# Designing a minibinder for an HxlR-family regulator

The target is an HxlR-family transcriptional regulator from Eubacteriales.

Target sequence: MHPNEHCNCRYADVGCDRMEQVMDQISGKWKMRILFMVGAHGTLRYGELRKLLDGVTHKMLSNQLKELAADGLVQRIDYNEVPPRVEYRLTENGEALMPIFDDIQKYIRRQSCGDCCKQETRHTCCE

Starting binder sequence: SGPALDNLFDEFMAGLDQEDESKTDEELIEEAAEYFRKNFGAMGLSDPEAHEREFIRMFRKVLAQ

A model of the two together, with the target as the first chain:
């Protein structure tokens, strides 16, 4: 990816490529969910996180955690114990994303409040 | 599988290095077997051969996904 090549956006100081990189770091079905769950619980073991993420496979969760760690958003803590104990927590950069997620939620509520009352699905209004 | 084996498998998956593209499935399976053998003694379970077969079966299922 070539930085700032032909990008003429209002974020030219940081560049569209940098914005895209950040979005890629949190994109997909599982990464935002993982960040939110780890942030809400402080620390979580792999098995605890897997139970909280209904429907995630071992392969998907392992890959997602590795990518989040490589991107510096979660910290993998190996206690080097027998039996083994590994935990995950948010890094400082991962914590910095939490207000951004809060703002996304506000955006969704703004759009959905009038429409969600028409839904016959399991979600509740104004959540 | 029982809870102790499931917990060990979860910890193995937490440590698996999937960025090493040079490793074959056979090499990854041997790593799983070595991990199991290293940690089985602390689990307080009998019949290591049966538990190893189940651990490996679980991992083969992951690799097949």
């Amino acid at each position: 990816m070539h930085p700032n090549e032909h990008c003429n956006c209002r974020y030219a100081d940081v560049g569209c490529d940098r914005m895209e990189q950040v979005m890629d770091q949190i994109s997909g079905k599982w990464k935002m969910r993982i960040l939110f769950m780890v942030g809400a619980h402080g620390t979580l073991r792999y098995g605890e996180l897997r139970k909280l993420l209904d429907g995630v496979t071992h392969k998907m969760l392992s890959n997602q955690l590795k990518e989040l760690a490589a991107d510096g958003l979660v910290q993998r803590i190996d206690y080097n114990e027998v039996p083994p104990r590994v935990e995950y927590r948010l890094t400082e950069n991962g914590e910095a994303l939490m207000p951004i997620f809060d703002d996304i939620q506000k955006y969704i509520r703004r759009q959905s409040c009038g429409d969600c009352c028409k839904q016959e699905t399991r979600h509740t209004c104004c959540e | 599988s029982g809870p102790a084996l499931d917990n060990l498998f979860d910890e193995f998956m937490a440590g698996l290095d999937q960025e090493d593209e040079s490793k074959t499935d056979e090499e990854l399976i041997e790593e799983a077997a070595e991990y199991f053998r290293k940690n089985f003694g602390a689990m307080g379970l009998s019949d290591p051969e049966a538990h190893e077969r189940e651990f490996i079966r679980m991992f083969r299922k992951v690799l097949a996904q």

All structures and binding outcomes described here are computed predictions, not measurements.

## The first helix and its neighbors

Binder E11, in the first helix, forms a salt bridge with target R45, lies against target P84 and R85, and hydrogen-bonds to the backbone of target V86. What follows from changing E to N at position 11?

Predicted binding is weaker, and the starting design remains the running best. The model cannot place this mutant on the target with confidence, so there are no new contacts to read. Asparagine is shorter than glutamate and uncharged, and either difference could matter.

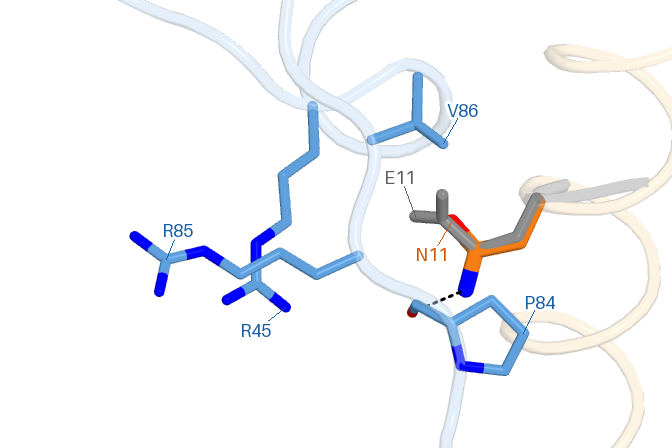
E to N at position 11, with the old side chain in gray, the new one in orange, and target R45, P84, R85 and V86 in blue. The close-ups each come from a single predicted structure, whose polar contacts are dashed; the text counts only contacts that most of the models share.

Binder G15 just grazes target R76, while E19, in the following loop, rests against target K66. How does a mutant fare with both G to T at position 15 and E to Q at position 19?

It is predicted to bind better and becomes the running best, so both edits carry forward. T15 lightly touches target R76 and V86, and Q19 only brushes target K66. Binder Q65 gains contact with target K59, but the M13 backbone loses its hydrogen bond to target S62, and D17 loses its salt bridge to target K66. These contacts do not readily explain the gain, and neither edit can be credited alone.

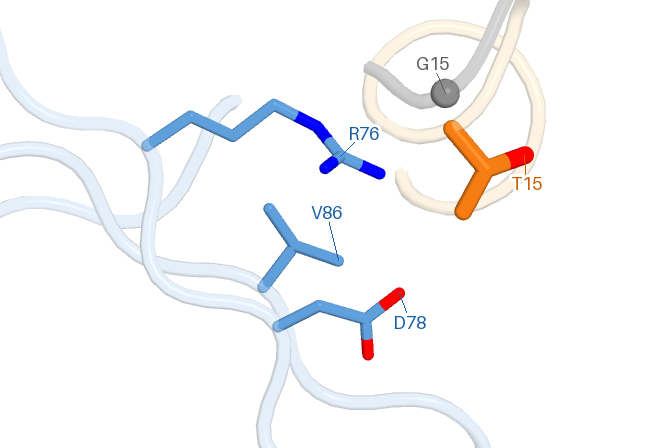
G to T at position 15, shown with target R76, D78 and V86.

In the binder's third helix, L63 makes only glancing contact with target K59. Does L to A at position 63 matter?

The edit is expected to hurt and is dropped. A63 has no lasting target contact, and binder V62 loses target K59. The binder's loop also changes partners: Q18 moves from target K66 to R76, and D17 gains a salt bridge to target R76 and a hydrogen bond to target Y88. The leucine may help position its neighbors despite hardly meeting the target itself.

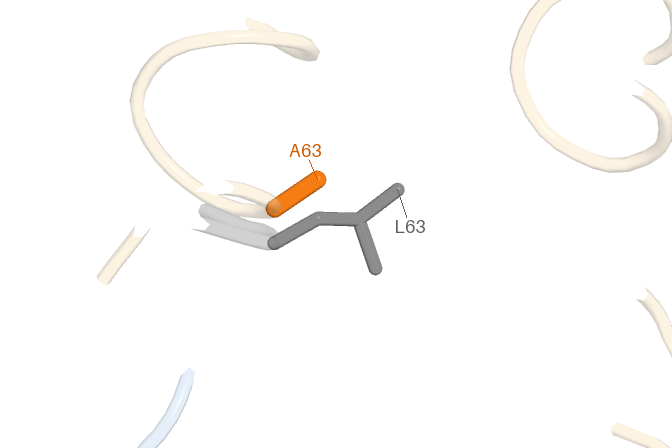
L to A at position 63 of the binder.

Binder L16, in the loop after the first helix, has no consistent contact with the target. What is the effect of L to V at position 16?

Predicted affinity is much higher, and this mutant becomes the running best. V16 itself only skims target S62, but the binder's M13 backbone regains its hydrogen bond to that serine, T15 hydrogen-bonds to target R76, and D17 replaces Q18 against target K66. Valine branches close to the backbone and restricts its shape, so it may settle this stretch in a position that suits the neighboring residues.

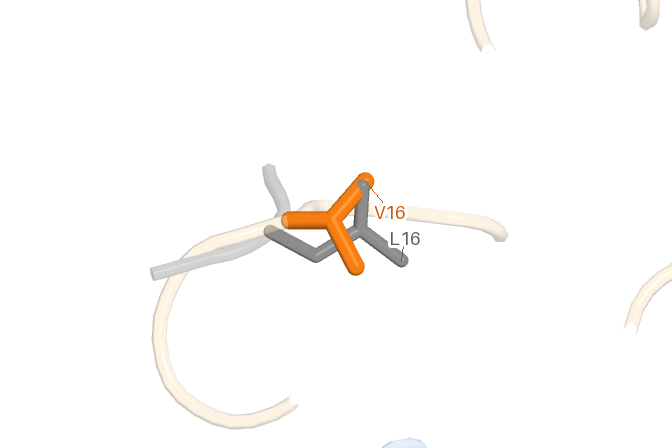
L to V at position 16 of the binder.

In the running best, binder E11 pairs with target R45, touches target P84 and hydrogen-bonds to the target's V86 backbone. What does E to D at position 11 do?

The mutant is predicted to bind far worse, so E11 stays. D11 keeps the salt bridge and the proline contact but loses the hydrogen bond to target V86. Aspartate carries the same charge on a side chain one carbon shorter, which suggests that reach matters here.

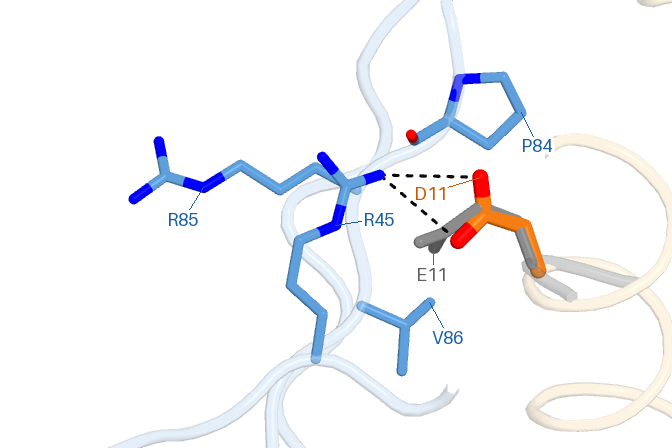
E to D at position 11, beside target R45, P84, R85 and V86.

Binder A14 nestles among target Y46, V86 and Y88, and its backbone hydrogen-bonds to target R76 and Y88. How does this site respond to A to N at position 14?

By the model, the mutant is much less likely to bind, and it is set aside. No reliable bound arrangement emerges. A plausible inference is that a larger, polar side chain fits poorly in a space suited to alanine's methyl group.

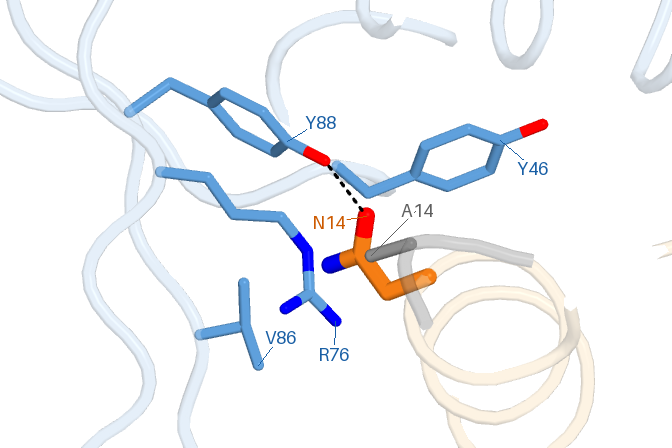
A to N at position 14, among target Y46, R76, V86 and Y88.

## Where the first helix meets the loop

Binder Q18 lies along target K59 and N63, hydrogen-bonding to N63 and to the backbone of K59. What comes of Q to L at position 18?

Predicted binding is stronger, and L18 joins the running best. The leucine gives up those hydrogen bonds and touches only target K59. Elsewhere, binder E11 meets target R85, the T15 backbone hydrogen-bonds to target K66, and Q19 hydrogen-bonds to target E67. Leucine may suit the hydrocarbon stem of the lysine while letting the loop make better polar contacts nearby.

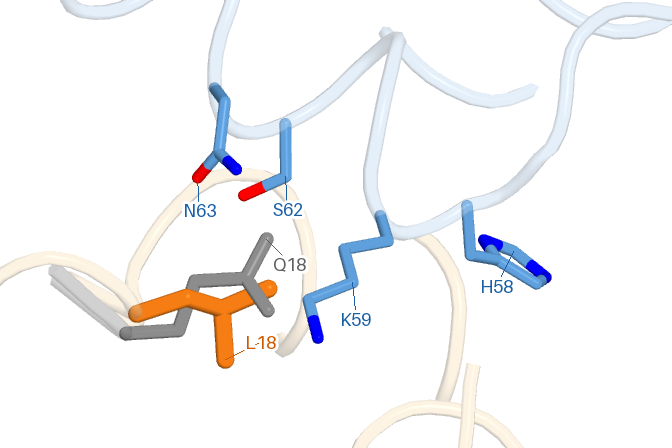
Q to L at position 18, with target H58, K59, S62 and N63.

Binder A14 still sits against target Y46, V86 and Y88, with its backbone bonded to target R76 and Y88. What about a nonpolar replacement, A to V at position 14?

Predicted affinity is much lower, and alanine is retained. V14 touches the same side chains, but its backbone bond to target Y88 disappears. Binder T15 also loses its hydrogen bonds to target K66 and R76, as does Q19 to target E67. Taken with the asparagine mutant, this points to size: extra bulk probably holds the helix away from the target.

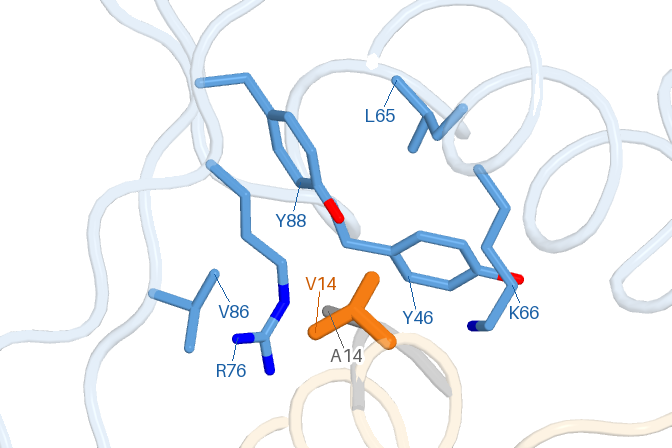
A to V at position 14, surrounded by target Y46, L65, K66, R76, V86 and Y88.

Binder T15 hydrogen-bonds to target R76 and, through its backbone, to target K66, while N39 in the second helix touches target P84. What results from T to D at position 15 together with N to L at position 39?

The pair is expected to hurt, and neither edit is kept. D15 forms a salt bridge with target R76 and retains the backbone bond, while L39 reaches target V82 as well as P84. These apparently favorable contacts do not explain the result, and either edit, or both, could be responsible.

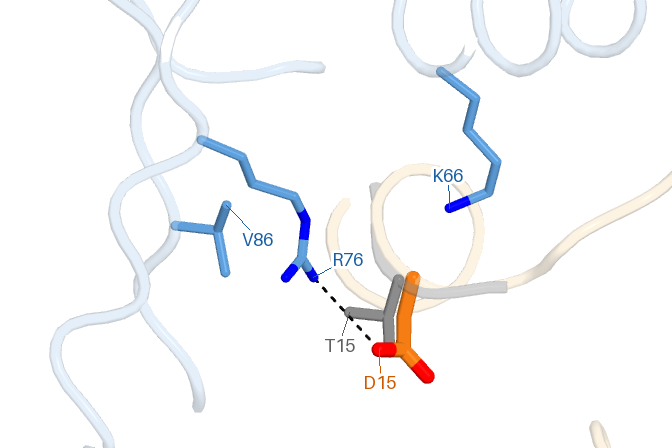
T to D at position 15, near target K66, R76 and V86.

## The binder's aromatic side chains

Binder Y35, in the second helix, leans on target P84. How does Y to F at position 35 compare with the running best?

Predicted binding is about the same, and Y35 stays. F35 still meets target P84, although binder E11 loses contact with target R85. Aromatic rings sit well against proline, and the tyrosine hydroxyl appears to add little.

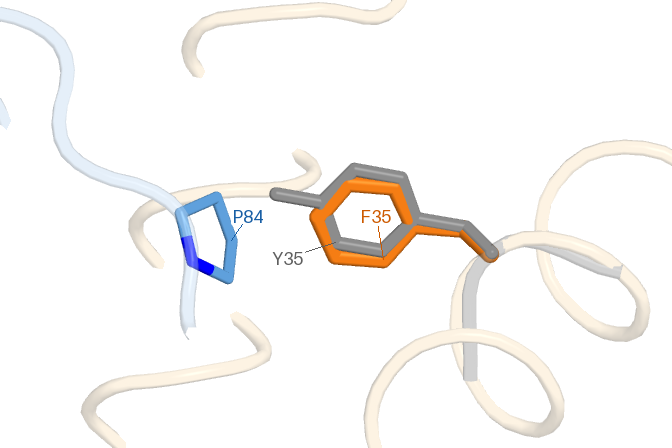
Y to F at position 35, next to target P84.

Binder F9, in the first helix, rests against target H58. What happens with F to Q at position 9?

This mutant is less likely to bind, by the model, and is not carried forward. Q9 touches target H58 and hydrogen-bonds to it. The binder's L63 backbone also gains a bond to target K59, while E11 loses target R85. The broad ring probably serves better against histidine than a flexible amide, whose hydrogen bond must compete with water.

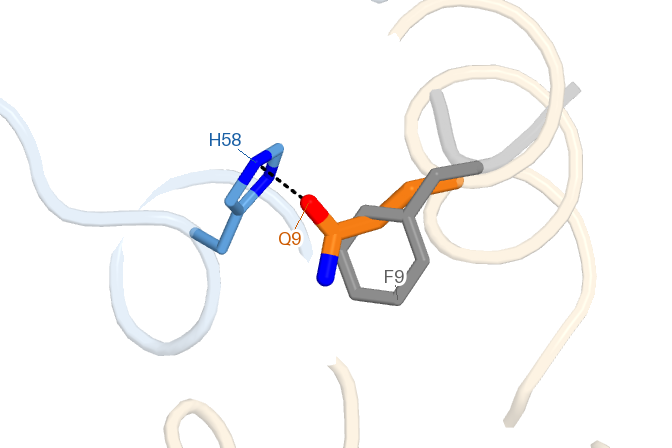
F to Q at position 9, next to target H58.

## The loop and the second helix

Binder L18 contacts target K59, and A42 in the second helix contacts target V82. What is the outcome of L to I at position 18 combined with A to Y at position 42?

The combination is predicted to bind worse, leaving the running best unchanged. I18 touches target K59 and N63, Y42 still touches target V82, and binder E11 loses target R85. Altered branching in the loop or added bulk on the helix could be the cause, but this mutant cannot separate them.

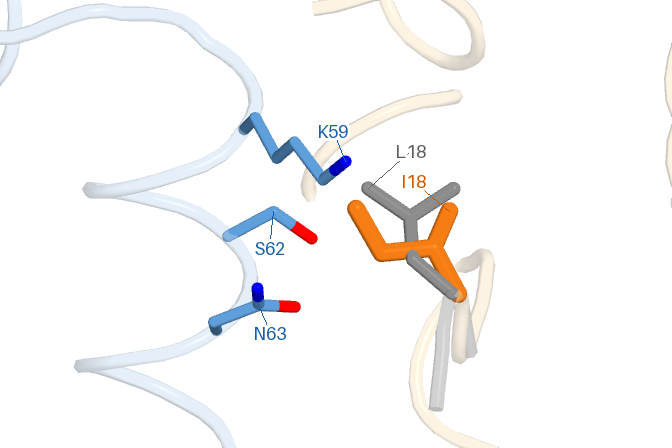
L to I at position 18, with target K59, S62 and N63.

Binder Q19 lies against target N63 and hydrogen-bonds to target E67. Where does Q to H at position 19 lead?

Predicted affinity is lower, so Q19 remains. H19 stays against target N63 and hydrogen-bonds to it, but the bond to target E67 is gone. Glutamine's flexible amide may be better placed to reach that charged partner than histidine's rigid ring.

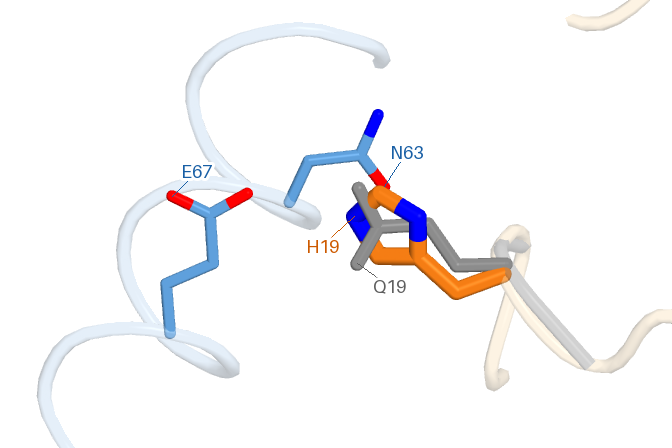
Q to H at position 19, with target N63 and E67.

The methyl group of binder A42 meets target V82. What does A to S at position 42 change?

Predicted affinity is essentially unchanged, and the running best keeps A42. S42 makes the same contact with target V82, suggesting that this spot accepts a small side chain with or without a hydroxyl.

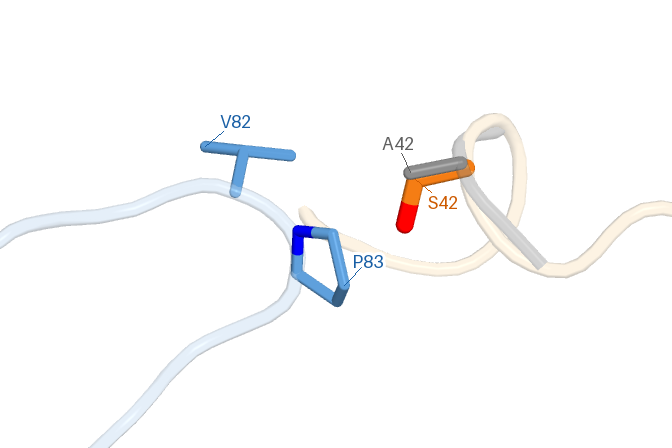
A to S at position 42, beside target V82 and P83.

## The binding face of the first helix

With L18 now in the binder, E11 touches target R85 as well as P84, and keeps its salt bridge to target R45 and its bond to the target's V86 backbone. How does E to D at position 11 fare in this setting?

Predicted binding is weaker, though the drop is smaller than before, and the edit is discarded. This time D11 keeps the bond to target V86, along with the salt bridge and proline contact, but loses target R85. The binder's L63 backbone gains a bond to target K59. Losing the V86 bond therefore cannot be the whole explanation for aspartate's cost; the shorter side chain probably meets its partners with poorer geometry.

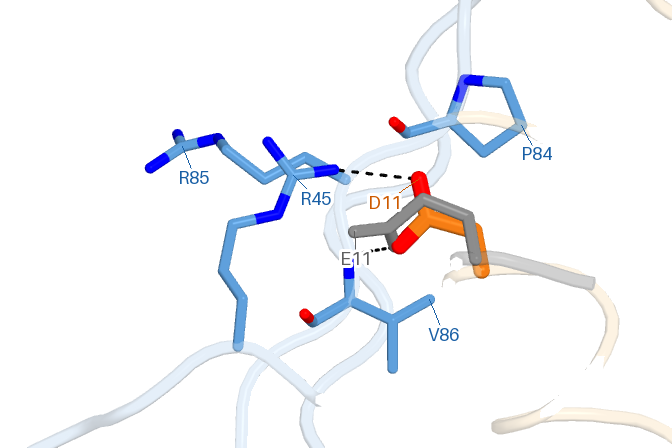
E to D at position 11, shown with target R45, P84, R85 and V86.

Binder M13 lies against target Y46 and H58, and its backbone hydrogen-bonds to target S62. What follows from M to L at position 13?

The edit is expected to hurt greatly, and methionine stays. L13 still touches target Y46 and H58 but loses the backbone bond. Binder F9 parts from target H58, and T15 and D17 both lose target K66, although the L63 backbone gains a bond to target K59. Methionine's flexible, unbranched chain likely fits where a forked leucine displaces the surrounding helix.

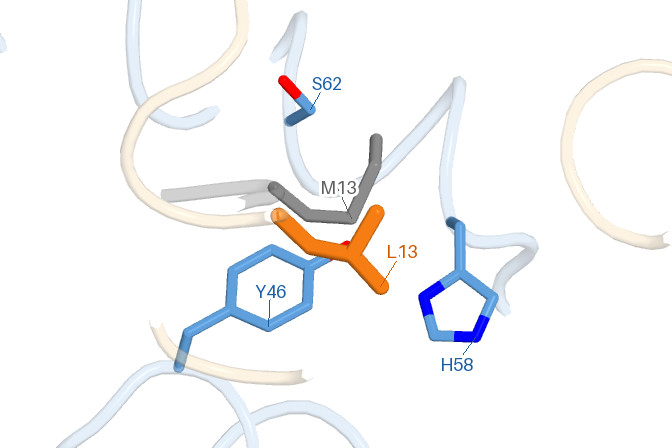
M to L at position 13, among target Y46, H58 and S62.

Binder E11 has its polar links to target R45 and the V86 backbone, and also lies along target P84 and R85. What is the effect of an aromatic ring here, E to F at position 11?

The mutant is predicted to bind worse and is not kept. F11 touches target R45, P84, R85 and V86, but can form neither the salt bridge nor the hydrogen bond. Across the variants at this position, glutamate's combination of charge and length seems to suit the site best.

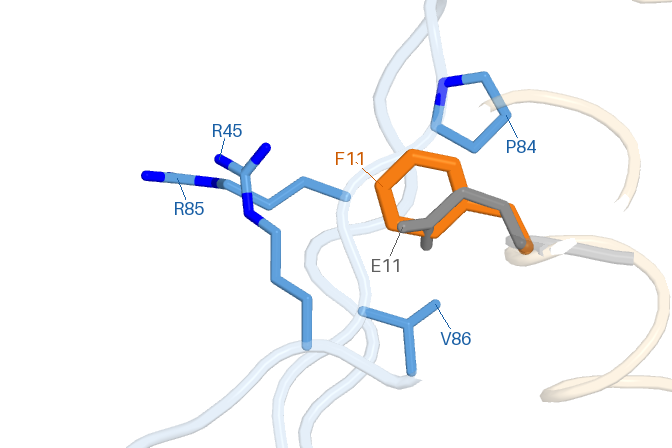
E to F at position 11, against target R45, P84, R85 and V86.

## The whole interface

The best design overall carries G to T at position 15, L to V at position 16, Q to L at position 18 and E to Q at position 19. Its predicted binding is far stronger than the starting design's, and its interface is modelled with confidence.

Its sequence: SGPALDNLFDEFMATVDLQDESKTDEELIEEAAEYFRKNFGAMGLSDPEAHEREFIRMFRKVLAQ

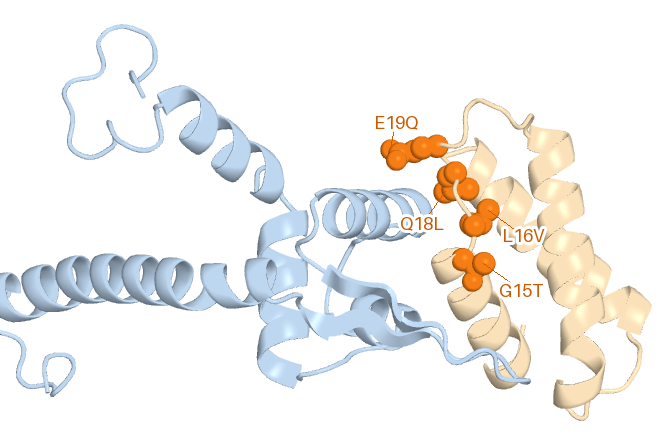
The whole final complex, with the target in pale blue, the binder in pale orange, and side chains that differ from the start as orange spheres.

The predictions favor a binder whose first helix sits closely against the target. That calls for glutamate at position 11 to reach target R45 and the V86 backbone, flexible methionine at 13 against target Y46 and H58, and small alanine at 14 among target Y46, V86 and Y88. An aromatic ring at 9 is preferred to an amide beside target H58. Binder D10 also forms a modelled salt bridge with target R50, though no edit tests it.

Where that helix runs into the loop, the predictions favor valine at 16, apparently for its effect on its neighbors, and nonpolar leucine at 18 against target K59. Threonine at 15 and glutamine at 19, introduced together, offer hydrogen bonds to target R76 and E67, respectively. The second helix appears more tolerant near target P84 and V82, accepting tyrosine or phenylalanine at 35 and alanine or serine at 42.

By the model, the things to avoid are extra bulk at binder position 14, a branched leucine at 13, a shorter or uncharged residue at 11, and trimming L63 to alanine. A new hydrogen bond or salt bridge does not ensure higher predicted affinity, so each edit is best judged together with its effects on the rest of the interface.